Q: A glutamate on one of the target's helices stands out, with both arginine and leucine from the binder gathered around it. The target is uridine kinase from Actinomycetes, and the binder is a 94-residue minibinder.

Target sequence: MSHPATETPRWRALAPDRLVAELARALATVDGTVRVAFDGPPAARPETLADALVTPLQALGRPTVHLRSNLFWRDASLRLEYGREDVESYLGWLDHGALQREVLAPIVERGEYLPSLRDPETDRSTHAAPVAAAPGTVLLVSGELLLGLGLRFDRVVHLTMSSAARSRHTPPESAWTLPAFDEYDATVHPCELADVVVKLDDPSHPAVRGLA

Starting binder: DRRDRRDRRDRDRDRDRRGGGGPAGRERRRRRREHRKLINTYVRSVVRNNDVDDALFRALLQQLDILFDLFDLPADVEEAIYHSAGTLLRRARR

Backbone model:
Amino acid sequence: MSHPATETPRWRALAPDRLVAELARALATVDGTVRVAFDGPPAARPETLADALVTPLQALGRPTVHLRSNLFWRDASLRLEYGREDVESYLGWLDHGALQREVLAPIVERGEYLPSLRDPETDRSTHAAPVAAAPGTVLLVSGELLLGLGLRFDRVVHLTMSSAARSRHTPPESAWTLPAFDEYDATVHPCELADVVVKLDDPSHPAVRGLA
Amino acid sequence: DRRDRRDRRDRDRDRDRRGGGGPAGRERRRRRREHRKLINTYVRSVVRNNDVDDALFRALLQQLDILFDLFDLPADVEEAIYHSAGTLLRRARR
Repeated sequence: MSHPATETPRWRALAPDRLVAELARALATVDGTVRVAFDGPPAARPETLADALVTPLQALGRPTVHLRSNLFWRDASLRLEYGREDVESYLGWLDHGALQREVLAPIVERGEYLPSLRDPETDRSTHAAPVAAAPGTVLLVSGELLLGLGLRFDRVVHLTMSSAARSRHTPPESAWTLPAFDEYDATVHPCELADVVVKLDDPSHPAVRGLA
Repeated sequence: DRRDRRDRRDRDRDRDRRGGGGPAGRERRRRRREHRKLINTYVRSVVRNNDVDDALFRALLQQLDILFDLFDLPADVEEAIYHSAGTLLRRARR
């Protein structure tokens, strides 16, 4: 198998609705249960892209579940131990062990998953029971800081924004989180770990690579 | 004894995952994050600058085992690093 020597990945501009349509078609071709990460800073709204894929994937015959990763954040006593705006703590808010053990492993191994552990708004256990996943389910898991933790995703979509774009699109009350994403880019290199990268420096004019 | 050392690392990992542990626990988490960054940078450099065959990959894994012991990293961090290395290699072969 031979490849052209050294190709710079090519960005392709796509309107948002075409991005959704093309991404749904690509994911629908993956046989069996597939676990897909939608990773990006909150300013990129990874949950919004994942939500937009549910109906198109269902129309392509794929049972589809969207799970927000913040339902697996640690409780507030742990998250806020060093104050409400502590960047070091923020890097560890996700209980990735629970997400792996209760969602990503069992959906493939047993066809079931835990839909939520704790509501981050109320800081209460949701008391959810595991639910069955239909065969061939596309599981979409959305959130921030999901990569580099050993989580067993089958496909990874990363939504990238420059540091300046993140700053412009982050509300002042969340601006304290911005250093975490500079650190994430510098140490985890999420664009290198992802199958598909969506550039959202201007959310009205996305660009994509790795999709066709 | 290896069992005793593994048990200590597992207990430390559990404390680190739950948060807490006061200032000492916070410093342990910070230090381990910095060591993880160093190891990730090393892995990326090896994969990007070399045509990684099976022999080089085995050599990389041996070096990682040395670094994991040197930095006293817990098993879940080791597994995350191995997973990322595998991902980078799969992409390099495409």

How much is known about this pair?

A: None of these binders has been made or assayed, so structures and outcomes alike are computed. That glutamate is target E192, which forms salt bridges with binder R44 and R48 and lies against binder L88.

Q: Should I expect R to T at binder position 91 to boost binding?

A: No, expect a decline. On helix 4, binder R91 hydrogen-bonds to the backbone of target E192 and L193 and pairs with target D195. Threonine keeps only the E192 bond, and the binder shifts. Lost reach and charge probably outweigh the contacts gained elsewhere.

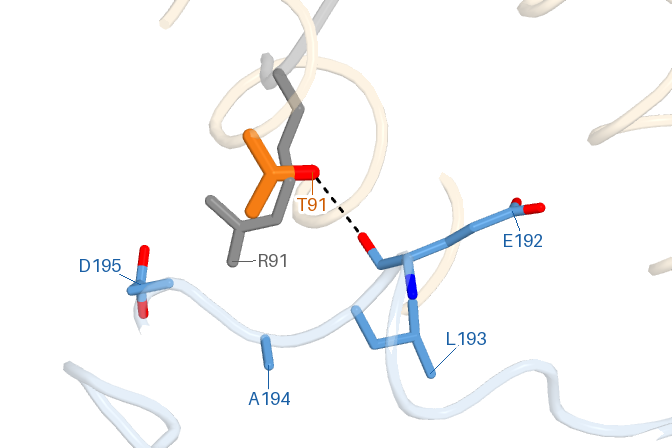
R to T at position 91 beside target E192 through D195, with the old side chain gray, the new one orange and the target blue. These views use one predicted model apiece and draw its polar contacts as dashes; only those that persist from model to model count as bonds in the text.

Q: Is the design with R to F at position 44 a stronger binder?

A: No, it is predicted to bind about as well. This helix 2 arginine hydrogen-bonds to target H189 and pairs with E192, whereas phenylalanine rests against target V188, H189, E192 and L193. Packing seems to compensate for the polar bonds. The start remains the running best.

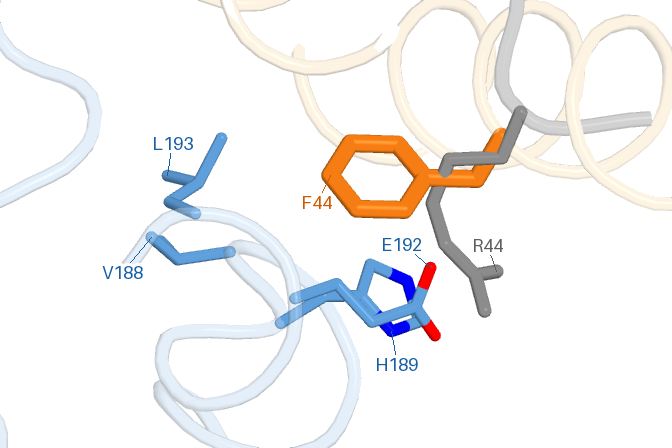
R to F at position 44, with target V188, H189, E192 and L193.

Q: Rank R to L at position 44 plus R to K at position 91 against the running best: which binds more strongly?

A: The new design is predicted to be stronger, and both changes carry forward. Binder L44 lies against target H189 and E192 without arginine's polar bonds. Binder K91 replaces arginine's contacts with a hydrogen bond to the target's A194 backbone. The binder moves, and its K37 loses a salt bridge to target E183. Neither change can take the credit alone.

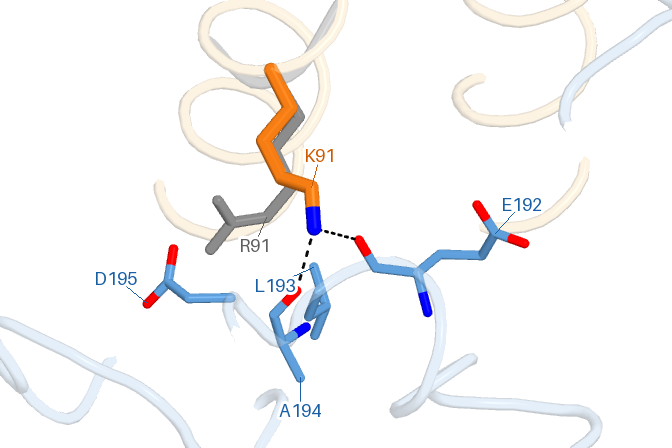
R to K at position 91, with target E192 through D195.

Q: Would a design with R to Q at position 36 outcompete the running best?

A: Yes, plausibly, and by a wide predicted margin, so it takes over. In the previous best, R36 on binder helix 2 only grazes target T187. Glutamine settles against it and hydrogen-bonds to the target's G148 backbone, suggesting that a shorter, neutral amide fits better. As the binder shifts, its K37 regains target E183 and its T41 bonds to target H189.

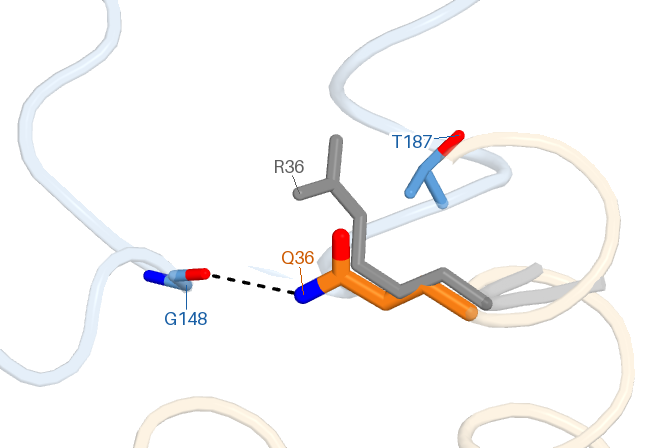
R to Q at position 36, with target G148 and T187.

Q: So if I introduce K to L at position 91, does binding go down?

A: Yes, predicted binding drops sharply. Leucine touches target L193, but its side chain cannot replace lysine's hydrogen bond to the target's A194 backbone. The binder also moves, losing helix 2 contacts with target E183 and H189, so the damage may extend well beyond this position.

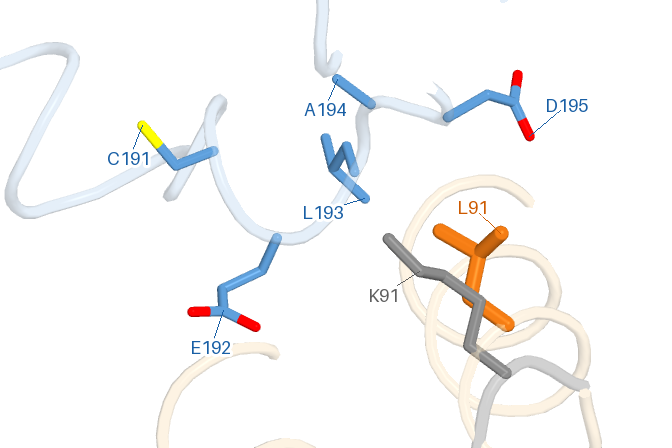
K to L at position 91, with target C191 through D195.

Q: Should I expect R to D at position 32 to boost binding?

A: Yes, a boost is predicted, and the change is kept. Neither residue at this helix 2 position makes lasting contact with the target, so the contacts don't explain it. Reducing the positive charge of an arginine-rich stretch might help.

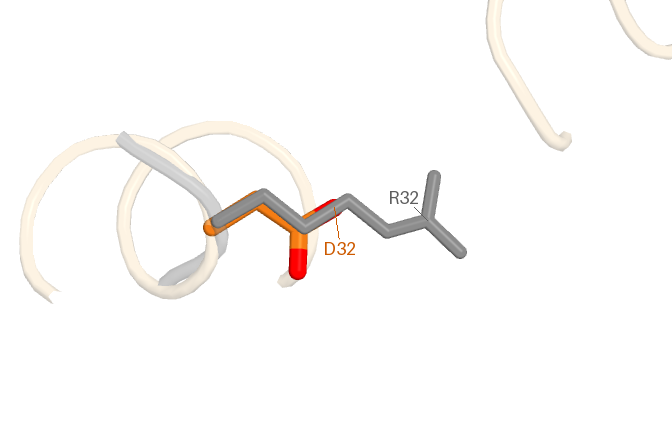
R to D at position 32, with no target residue near enough to draw.

Q: Is the design with R to K at position 29 and S to L at position 84 a stronger binder?

A: No, it is predicted to be weaker. On helix 2, position 29 loses a glancing contact with target E88. On helix 4, leucine meets target L193 as serine does. The shifted binder gains salt bridges to target E88, but its R33 loses target E183 and its K91 loses a bond to the target's E192 backbone. Either change could be responsible.

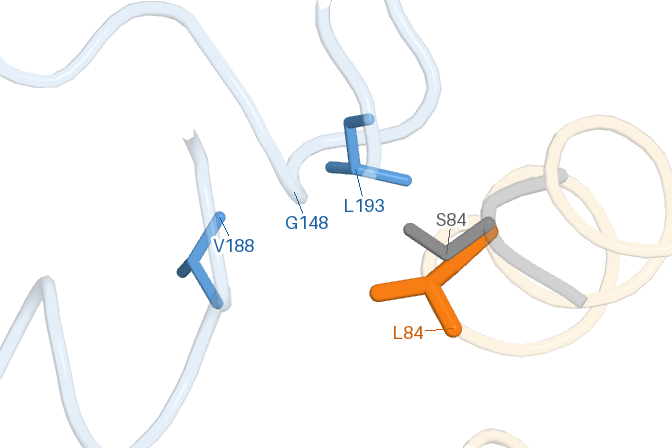
S to L at position 84, with target G148, V188 and L193.

Q: How does D to W at position 16 rank against the running best?

A: They look equivalent in the predictions. The helix 1 aspartate has no stable target partner, while tryptophan leans on target R74. That contact apparently adds little, and the change is not kept.

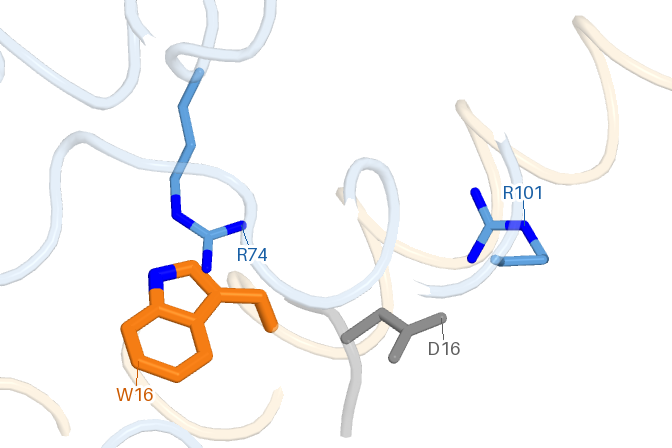
D to W at position 16, with target R74 and R101.

Q: Would A to Y at position 80 outcompete the running best?

A: No, it is expected to lose. The helix 4 alanine sits against target L149, whereas tyrosine reaches target L147, G148, V188 and L193. The binder moves, separating its T41 from target H189 and its H83 from target G150. The ring is probably too bulky for the existing fit.

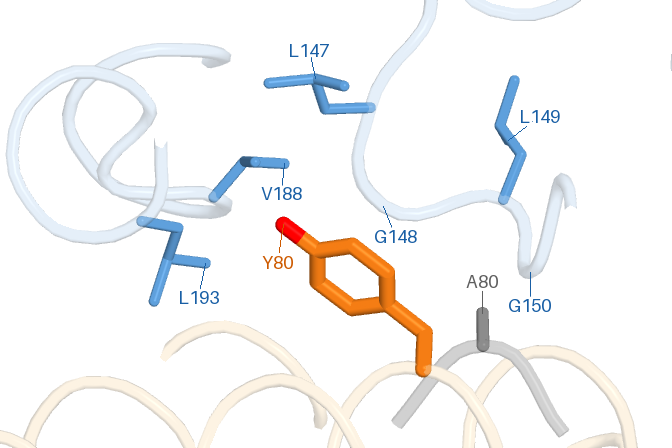
A to Y at position 80, with target L147 through G150, V188 and L193.

Q: If I introduce R to W at position 29 and N to G at position 40, does binding go down?

A: Yes, modelled binding falls steeply. Tryptophan covers target E88 and L91, where arginine only brushes E88. Glycine gives up asparagine's hydrogen bond to the target's T187 backbone and scarcely reaches H189. Despite new salt bridges elsewhere, binder R33 loses target E88 and L91, and binder Q36 comes away from target T187. Glycine may also loosen helix 2, but the two changes cannot be separated.

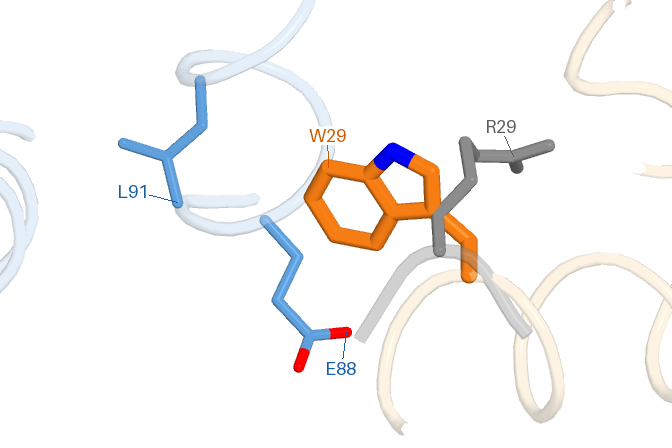
R to W at position 29, with target E88 and L91.

Q: Should I expect E to Q at position 79 to boost binding?

A: No, expect no change. The helix 4 glutamate just skims target G150, and glutamine holds no contact, so this charge seems unimportant. The running best stands.

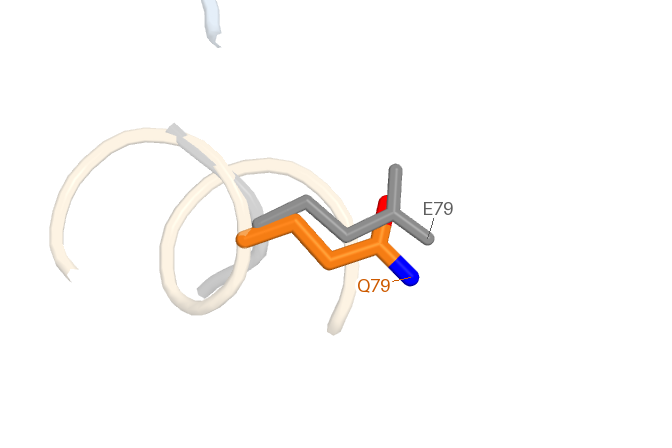
E to Q at position 79, with no target residue close enough to show.

Q: Is the design with R to N at position 48 and E to Y at position 79 stronger?

A: No, its computed binding is about the same, and neither change is kept. Position 48 on helix 2 loses its salt bridge to target E192, while tyrosine rests on target G150. Either both matter little or they offset each other.

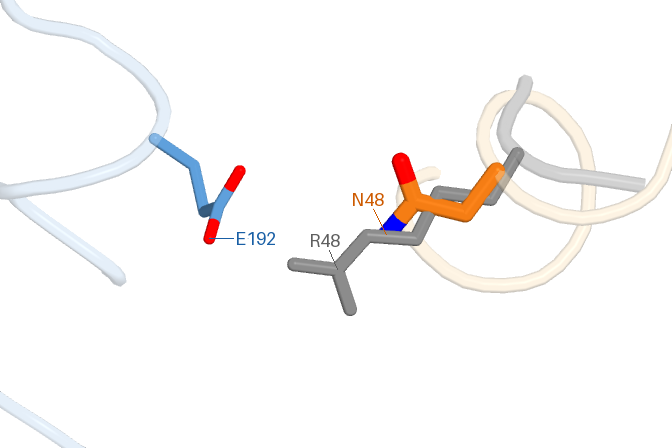
R to N at position 48, with target E192.

Q: Rank R to Q at position 18 against the running best: which binds more strongly?

A: Neither, as predicted they are level, so arginine stays. This binder loop residue sits near the like charge of target R74. Glutamine touches R74 without that repulsion, but the relief seems to count for little.

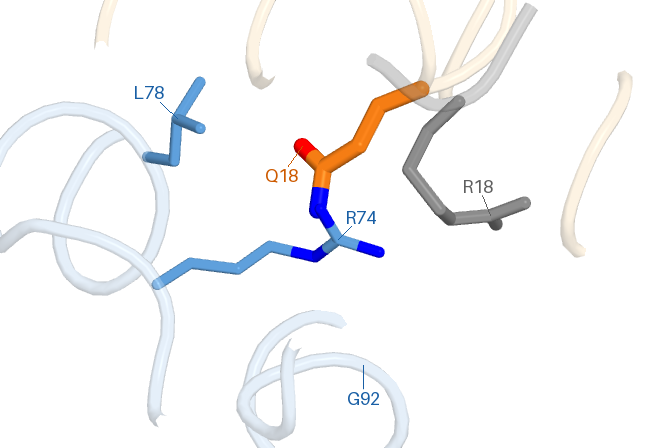
R to Q at position 18, with target R74, L78 and G92.

Q: Would Q to L at position 36 with T to F at position 87 outcompete the running best?

A: No, it is predicted to lose heavily. Leucine forfeits the hydrogen bond to the target's G148 backbone and hardly meets T187. On helix 4, phenylalanine keeps threonine's contact with target L193 and adds V156, while binder R94 gains a salt bridge to target D195. Losing glutamine is a plausible cause, given its earlier benefit, though phenylalanine may contribute.

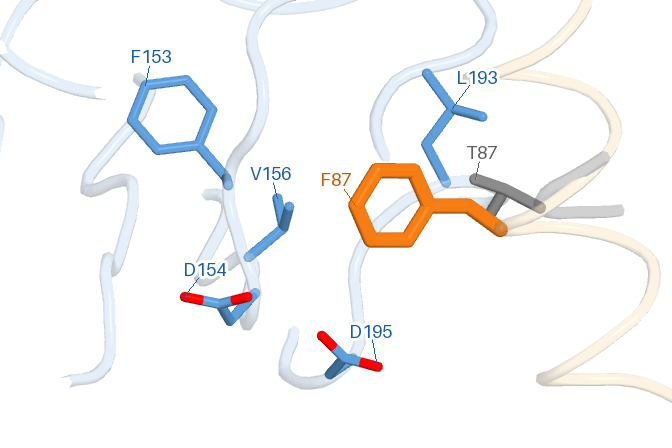
T to F at position 87, with target F153, D154, V156, L193 and D195.

Q: So if I introduce R to D at position 18, does binding go down?

A: No, predicted binding holds steady, and the running best is unchanged. Aspartate removes the repulsion with target R74, but the binder shifts and no lasting salt bridge forms. As with glutamine, charge here seems to matter little.

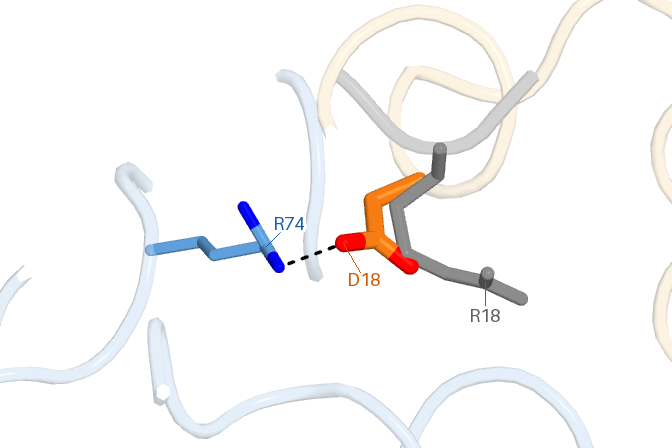
R to D at position 18, with target R74.

Q: Should I expect S to V at position 84 to boost binding?

A: No, expect a decline. Valine touches target L193 as serine does, but binder K91 loses its bond to the target's E192 backbone. That also happens in the design with leucine here, suggesting that larger, nonpolar side chains disturb the neighbouring fit.

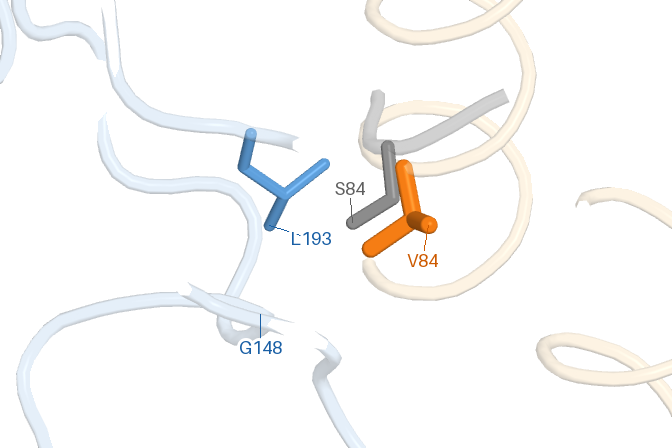
S to V at position 84, with target G148 and L193.

Q: Which design is best overall?

A: The one combining R to D at position 32, R to Q at position 36, R to L at position 44 and R to K at position 91. It is predicted to bind far better than the start, with a confidently modelled interface.

Final binder: DRRDRRDRRDRDRDRDRRGGGGPAGRERRRRDREHQKLINTYVLSVVRNNDVDDALFRALLQQLDILFDLFDLPADVEEAIYHSAGTLLRKARR

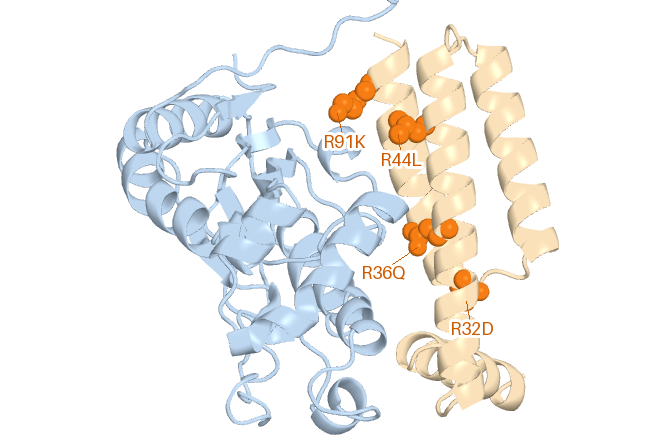
The final complex, with the target pale blue, the binder pale orange and side chains that differ from the start as orange spheres.

Q: What does this target want from a binder?

A: The predictions favor hydrogen bonds from helices 2 and 4 to the target's backbone. The clearest case is glutamine at binder position 36, reaching target G148. Binder position 91 seems to want a long, positive donor near target E192 and A194, with lysine favored in combination with leucine at 44. Binder N40 bonds to target T187, while binder R33 and K37 pair with target E183, though their individual worth is untested.

Small residues are favored at binder positions 80 and 84, alanine against target L149 and serine against target L193. Aspartate is preferred to arginine at binder position 32, while 16, 18 and 79 tolerate the changes tried. The predictions argue against adding bulk at 80 or 84, and against trading backbone hydrogen bonds for nonpolar contact.